The starting design was a helical minibinder of 82 residues, modelled against an acyl carrier protein from Paenibacillaceae.

Target sequence: MIIFEKFKEIFETDIVMVEVGTISNDTVLMDLENWDSMANISLNACLDENYGFTMSANELMSLRVYGDIVEIISKRCSV

Starting binder: SDDIEELIAEFIEELKRASPGGKDPFDDVDDPEEQLEALKTVLEPVEEEMESSTDPQRIRELRKFLKVVAFLIRLVERHLQQ

In silico complex, binder last:
Amino acid sequence: MIIFEKFKEIFETDIVMVEVGTISNDTVLMDLENWDSMANISLNACLDENYGFTMSANELMSLRVYGDIVEIISKRCSV
Amino acid sequence: SDDIEELIAEFIEELKRASPGGKDPFDDVDDPEEQLEALKTVLEPVEEEMESSTDPQRIRELRKFLKVVAFLIRLVERHLQQ
Repeated sequence: MIIFEKFKEIFETDIVMVEVGTISNDTVLMDLENWDSMANISLNACLDENYGFTMSANELMSLRVYGDIVEIISKRCSV
Repeated sequence: SDDIEELIAEFIEELKRASPGGKDPFDDVDDPEEQLEALKTVLEPVEEEMESSTDPQRIRELRKFLKVVAFLIRLVERHLQQ
């Protein structure tokens, strides 16, 4: 099972560049100042490196809250 | 492959903003092999700026940028192997 606490720290630090501990599963991504096209690319870079998959443009556009990312990782990595 | 092309286009726009007075490594580069070489040539100047910078915010931006460049290199390499 993948450790999501470490992924969350990477997301906070590298992808959206906020303080560690700021993000929860209910955090609305569009409210984050740095949730932009570069963040979408950075998310896929992280997913590819750590989990071996990436999200399509349609999947990225479907994300509303941080928990949506966790759910997708859980579904794809548990298979 | 449409996802790869879209990502590269977005990245190229970000690179153009980061290269204000120097060469644009992506100017007239449409071929994936040429794009790969352009991506690789961006790494050293960015690493040099990151090592010389004293601004923690700039360092974080450059680190994120380097991870994106490395990812795009992997994507283009995989595309060329198909």

The binder lay with its third helix across the target. In the middle, binder K64, F65 and V68, together with E14 from the first helix, gathered around target M38, while binder F71 rested against target N44, A45, D48 and T54. Binder K67 formed a salt bridge with target D14, as did R74 and R78 with target D48, and binder R60 met target M17.

All structures here were computed, and every effect comes from a model's assessment of the interface rather than from measurement. Each candidate was built on the running best, initially the starting design, and compared with it; only an improvement was carried forward.

## Candidate 1: R78->M

Binder R78, on the third helix, had paired with target D48. The predicted grip of the R78->M variant loosened. Methionine made no lasting contact with the target, and binder E14 also lost touch with target M38. The missing salt bridge was the likely cause, since methionine is long and flexible but has no charge to offer an aspartate.

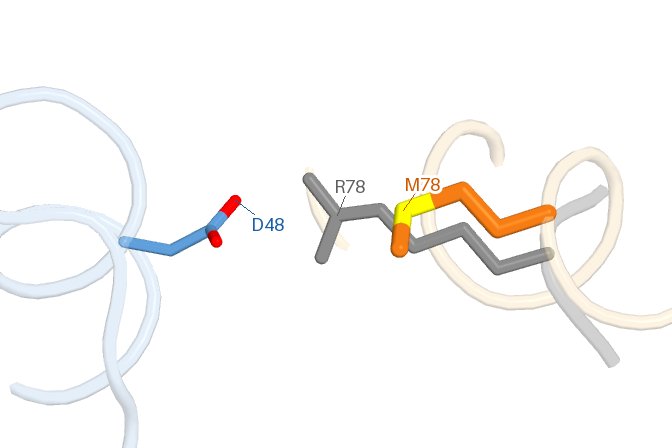
R78->M near target D48, with the old side chain in gray, the new one in orange and target residues in blue. These views use one predicted model apiece and draw its polar contacts as dashes; only those that persist from model to model count as bonds in the text.

## Candidate 2: E14->V + R78->V

Binder E14 had leaned on target M38, and R78 had bridged to target D48. The pair weakened predicted binding. Binder V14 touched target S37, M38 and I41, but V78 no longer reached the target. Losing the bridge again may have outweighed any benefit from the added packing, although the effect of E14->V alone was unknown.

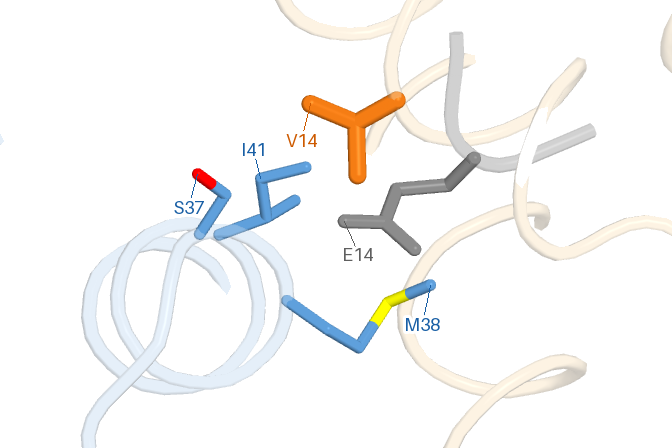
E14->V with target S37, M38 and I41, the old binder laid onto the new pose.

## Candidate 3: K64->Y + K67->R

Binder K64 had hydrogen-bonded to the backbone of target I15 and lain against M38 and S42, while binder K67 paired with target D14. With both substitutions, the modelled complex was less stable. Binder Y64 touched target M17, M38 and S42, and its hydrogen bond went to the M38 backbone instead. Binder R67 kept the D14 bridge and added one to target E49. Losing the charge and the I15 bond at position 64 was a plausible cost, but neither substitution was isolated.

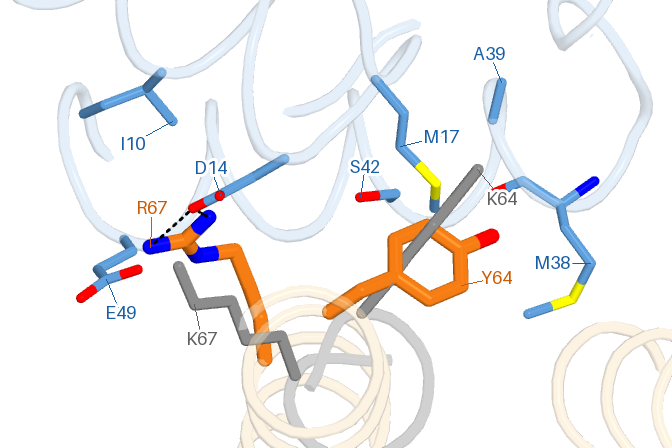
K64->Y + K67->R among target residues including D14, M17, M38, S42 and E49.

## Candidate 4: F71->V

The ring of binder F71 had covered target N44, A45, D48 and T54. F71->V was expected to weaken binding greatly. The model could no longer place the binder with confidence, so there were no new contacts to read. A short, branched valine probably could not span the surface that the broad aromatic ring had filled.

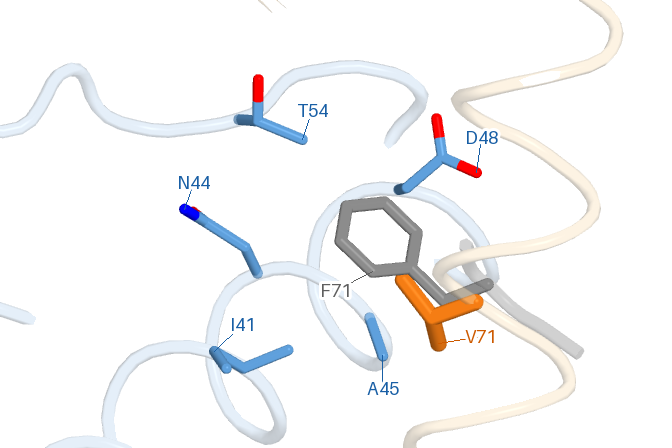
F71->V with target I41, N44, A45, D48 and T54, the variant laid onto the earlier design's pose.

## Candidate 5: L7->V + R74->M

Binder L7, on the first helix, had only grazed target I41, whereas R74 had formed a salt bridge with target D48. When both were replaced, predicted binding went down sharply, and no reliable pose emerged. Removing a positive partner of D48 was the more obvious suspect, though shrinking L7 could also have disturbed the binder's own packing.

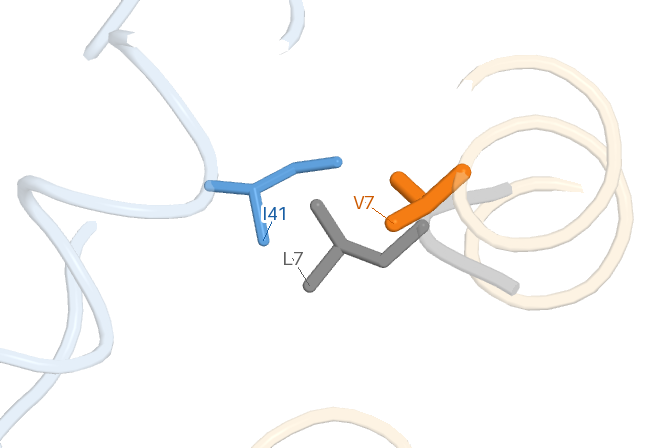
L7->V beside target I41.

## Candidate 6: F65->L + V68->T

Binder F65 had touched target M38, and V68 had nestled among target M38, I41 and S42. The modelled grip of this variant loosened greatly, leaving its placement uncertain. Threonine is shaped like valine but puts a hydroxyl in place of a methyl, which may be costly against methionine and isoleucine. The smaller side chain at position 65 could have contributed too.

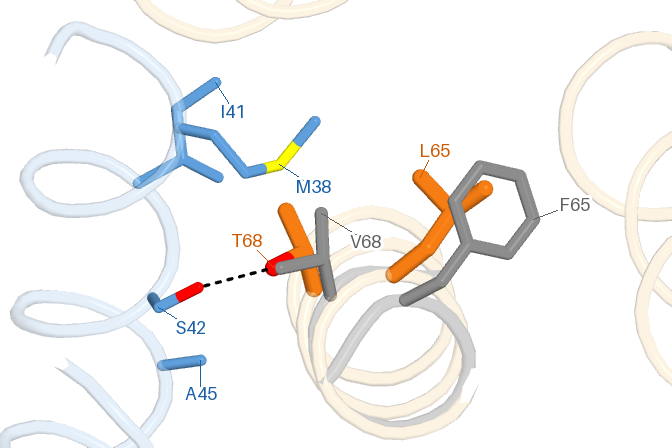
F65->L + V68->T with target M38, I41, S42 and A45.

## Candidate 7: E10->D + R78->F

Binder E10 had brushed target I41, and R78 had paired with target D48. Together the substitutions severely weakened predicted binding, and the model found no convincing arrangement. Phenylalanine cannot form a salt bridge, which fitted the earlier losses at position 78. The steeper fall might have reflected its bulk, or aspartate's poor tendency to form a helix at position 10.

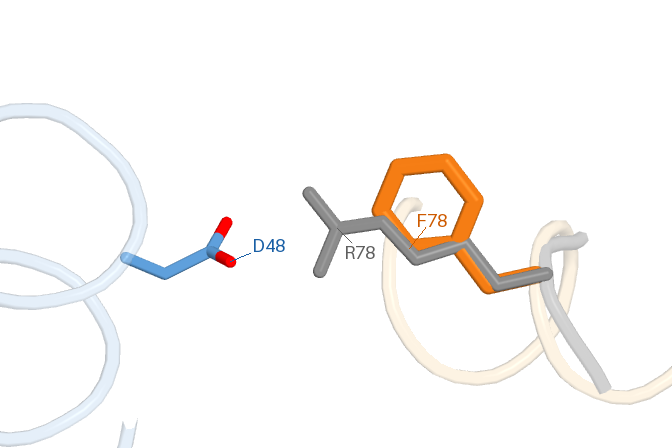
R78->F near target D48, the variant laid onto the earlier design's pose.

## Candidate 8: R60->M + R74->H

Binder R60 had rested on target M17, and R74 had bridged to target D48. Once the binder acquired both substitutions, the computed complex was much less stable and had no trustworthy pose. Histidine is shorter than arginine and mostly neutral, so it was probably a poor partner for D48. The share due to R60->M could not be separated out.

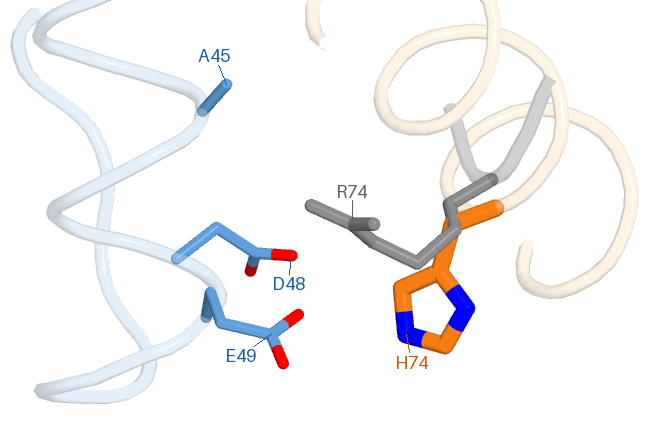
R74->H with target A45, D48 and E49.

## Candidate 9: K64->R

Binder K64 had reached the backbone of target I15 while lying against M38 and S42. K64->R was expected to improve binding, and it became the running best. Arginine kept those interactions, added packing against target I15 and formed a salt bridge with target D36. Its longer reach and broad guanidinium group probably let it serve a backbone carbonyl and an acidic side chain at once.

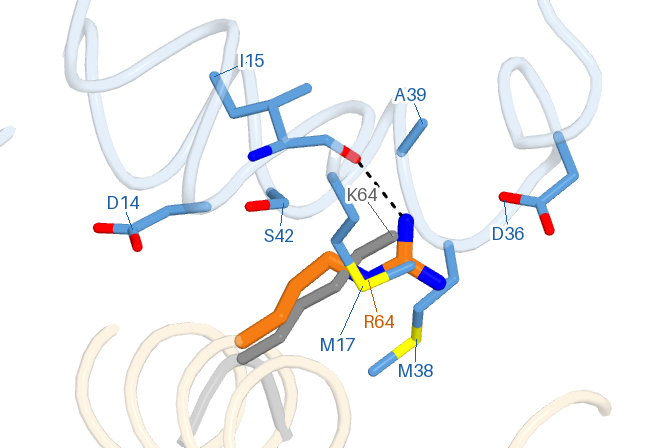
K64->R among target residues including I15, D36, M38 and S42.

## Candidate 10: D3->E

Binder D3, near the start of the first helix, had no regular contact with the target. With D3->E applied, predicted binding stayed roughly flat. Glutamate remained clear of the target as well, as might be anticipated for a small, charge-preserving change outside the interface. The K64->R design remained the running best.

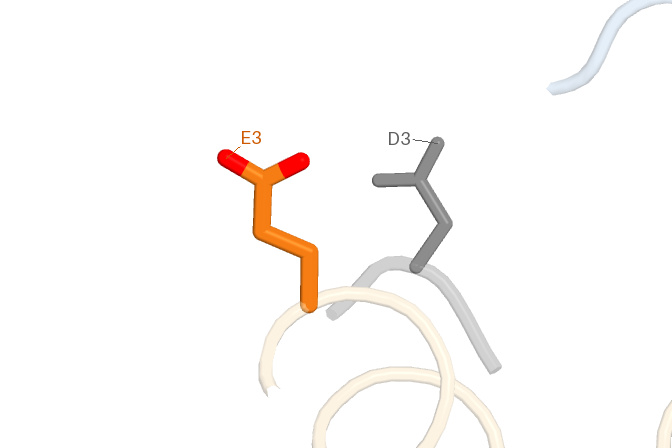
D3->E, the old binder laid onto the new pose, with no target residue close enough to draw.

## Candidate 11: F11->Y + R17->K

On the binder's first helix, F11 had lightly touched target M38 and I41, and R17 had skimmed target S37. The predicted grip of this variant tightened greatly, and both substitutions joined R64 in the running best.

Binder Y11 settled against target I41 and hydrogen-bonded to N44, while binder K17 stayed off the target. Elsewhere, binder E14 gained contact with target I41, A18 with target M38, and R74 a hydrogen bond to the backbone of target A45. Tyrosine keeps the ring and adds a hydroxyl, which may have helped seat the first helix, but it was never tried without R17->K.

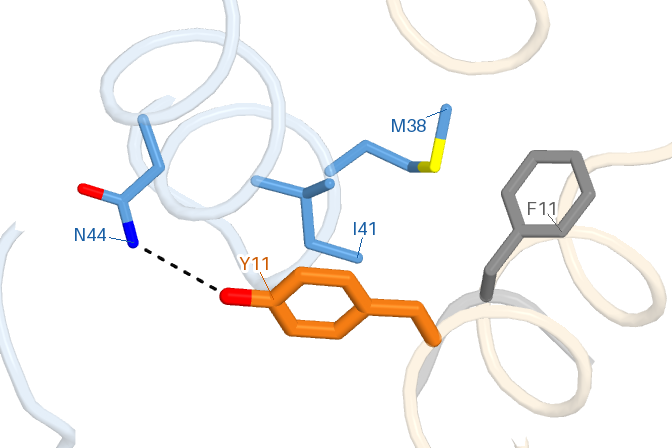
F11->Y with target M38, I41 and N44.

## Candidate 12: E61->Y + K67->E

In the running best, binder E61 lay against target M17, and K67 both touched and bridged to target D14. The pair left predicted binding essentially unchanged. Binder Y61 only brushed M17, and E67 put a negative charge close to D14. The contacts did not explain why this was tolerated; perhaps that bridge contributed little, or the substitutions offset each other.

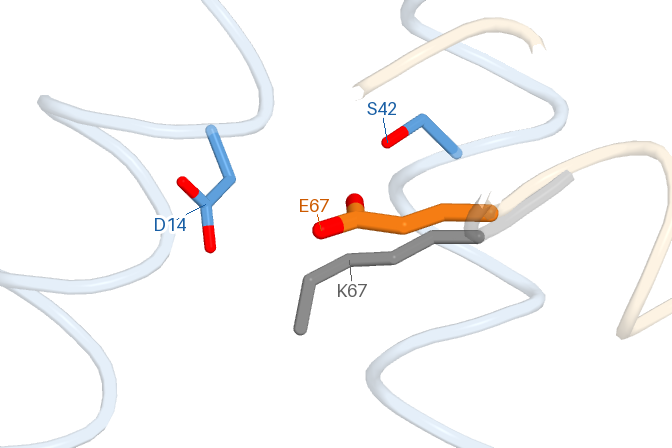
K67->E with target D14 and S42.

## Candidate 13: R63->K

Binder R63, on the third helix, had made only glancing contact with target D14. With R63->K, the modelled complex was about as stable as before. Lysine kept the charge but lost that touch, suggesting that it had added little.

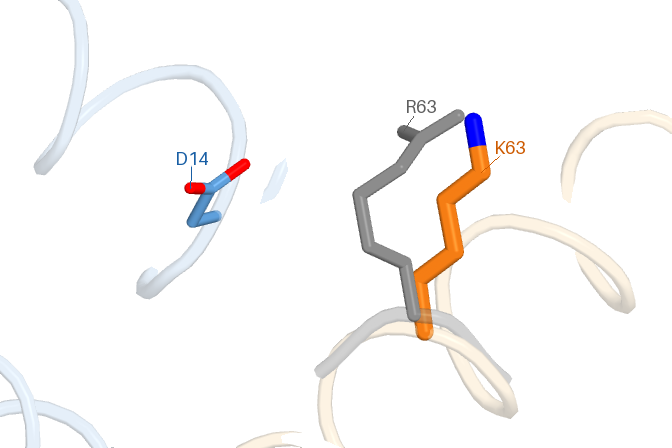
R63->K near target D14.

## Candidate 14: R60->K

Binder R60 had lain against target M17. R60->K was expected to leave binding much as it was. Lysine held the same contact, probably because it too offers a long hydrocarbon stem with a positive tip.

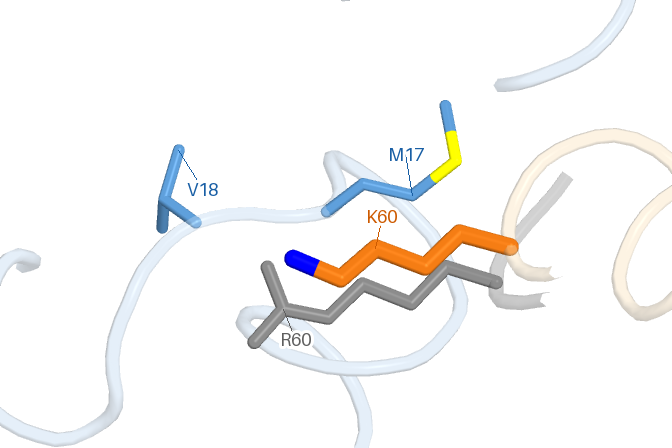
R60->K with target M17 and V18.

## Candidate 15: E51->A

Binder E51 sat on the second helix, out of contact with the target. When E51->A was applied, predicted binding stayed about level. Alanine made no contact either, and because it suits helices, it probably left the scaffold undisturbed.

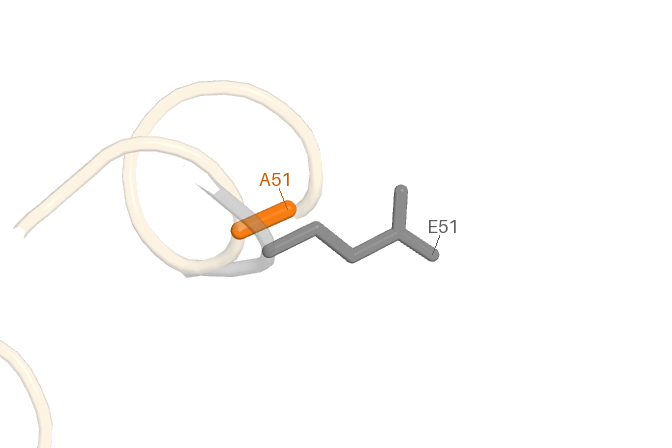
E51->A, with no target residue near enough to be drawn.

## Candidate 16: V68->E + R78->N

Binder V68 had sat among target M38, I41 and S42, and R78 had paired with target D48. The computed grip of this variant loosened drastically, and no dependable pose remained. Either substitution could have been responsible: glutamate brought a charge to a largely hydrophobic patch, while the short, neutral asparagine could not replace the salt bridge.

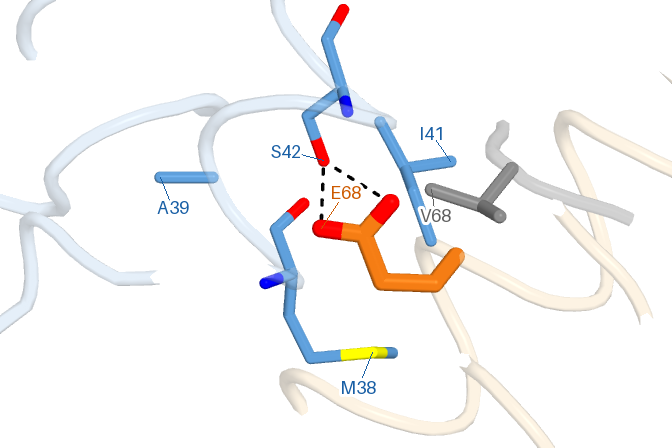
V68->E with target M38, A39, I41 and S42.

## Candidate 17: S53->A + E61->N

Binder S53 lay in a loop that did not engage the target, and E61 touched target M17. These substitutions left predicted binding about the same. Binder A53 stayed clear, and N61 kept the M17 contact. Taken with the earlier tyrosine, this suggested that position 61 was undemanding.

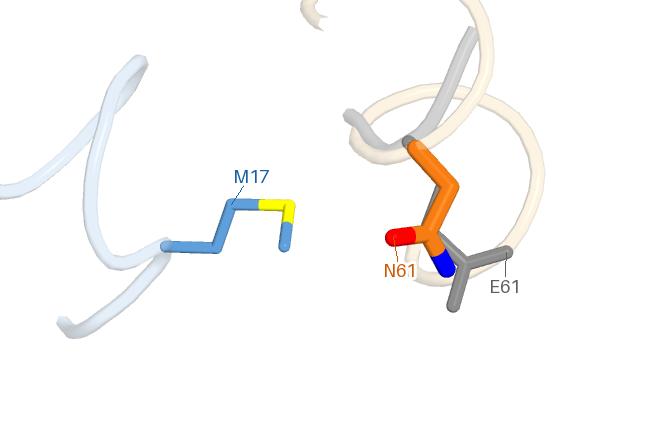
E61->N beside target M17.

## Candidate 18: Q57->I + R64->H

Binder Q57 had grazed target M17 and N34, while R64 had bonded to the backbone of target I15, bridged to D36 and lain against I15, M38 and S42. With both replaced, the predicted complex was far less stable. Binder I57 lost contact, and H64 touched target M17 and hydrogen-bonded to S42 but gave up I15, D36 and M38. Binder E61 also left M17. Like tyrosine, histidine probably lacked the flexible reach and charge that suited position 64, though Q57->I may have shared the cost.

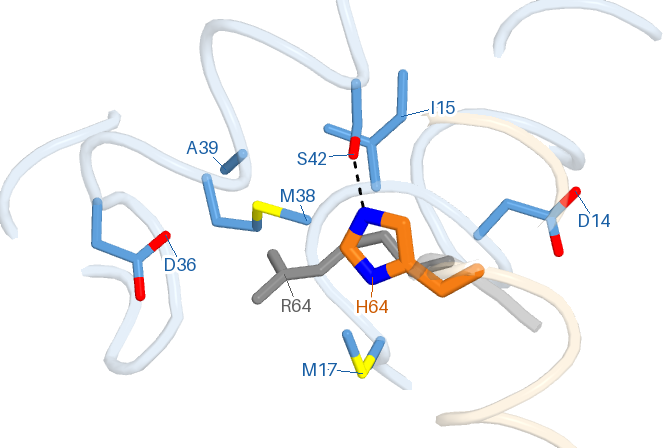
R64->H among target residues including I15, M17, D36, M38 and S42.

## Candidate 19: R60->I + V68->T

Binder R60 had touched target M17, and V68 had met target M38, I41 and S42. The pair was expected to weaken binding greatly. Yet I60 and T68 kept the same partners, and binder L15 gained a contact with target M38, so the contacts alone did not account for the loss. Burying threonine's hydroxyl was a plausible cause, as in candidate 6, but so was losing the charge at position 60, as in candidate 8.

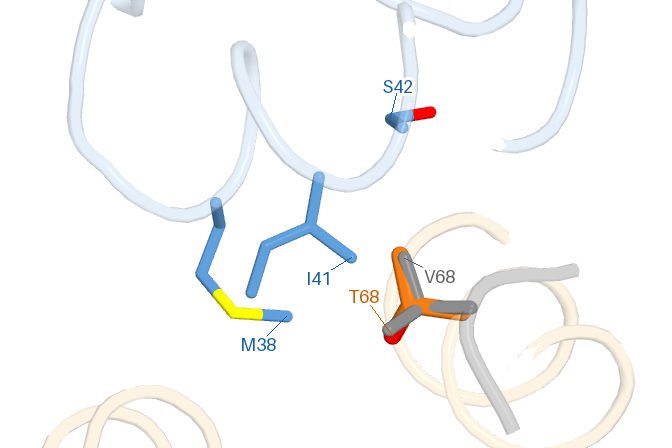
V68->T with target M38, I41 and S42.

## The overall best design

The best design was candidate 11, carrying F11->Y + R17->K + K64->R. It had a confidently modelled interface and was predicted to bind far better than the starting design.

Final binder: SDDIEELIAEYIEELKKASPGGKDPFDDVDDPEEQLEALKTVLEPVEEEMESSTDPQRIRELRRFLKVVAFLIRLVERHLQQ

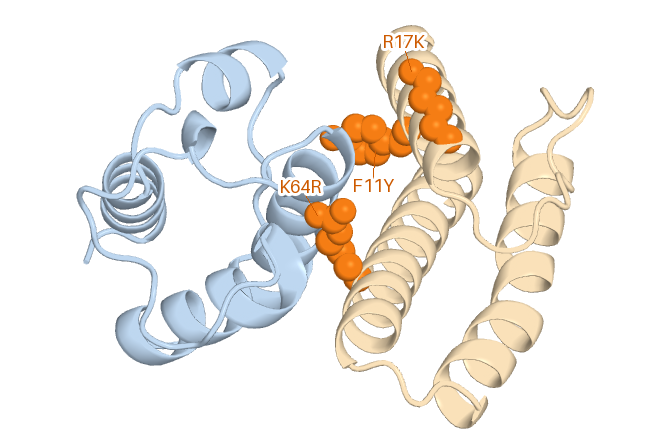
The whole final complex, with the target in pale blue, the binder in pale orange and the side chains that differ from the start as orange spheres.

## What this target wants from a binder

The predictions favored a hydrophobic center flanked by long, positive side chains. At the center, they favored a large aromatic ring at binder position 71, over target I41, N44, A45, D48 and T54, and nonpolar valine at 68, against target M38, I41 and S42. Shrinking the ring was very costly, as was every candidate with a polar residue at 68, although those all carried a second substitution.

On one flank, arginine was favored at binder position 64, reaching target D36 and the I15 backbone; candidates with a ring there fared worse. On the other, the predictions favored keeping R74 and R78 opposite target D48. Every candidate that removed either lost ground, though only position 78 was tested alone. From the first helix, Y11 against target I41 and N44 was favored in combination with K17.

Binder positions 3, 51, 53, 61 and 63 tolerated the changes tried, and position 60 accepted lysine. Even the bridge from binder K67 to target D14 appeared dispensable in one pairing. On these predictions, the changes to avoid were a smaller side chain at 71, polarity at 68, and loss of positive charge at 64, 74 or 78.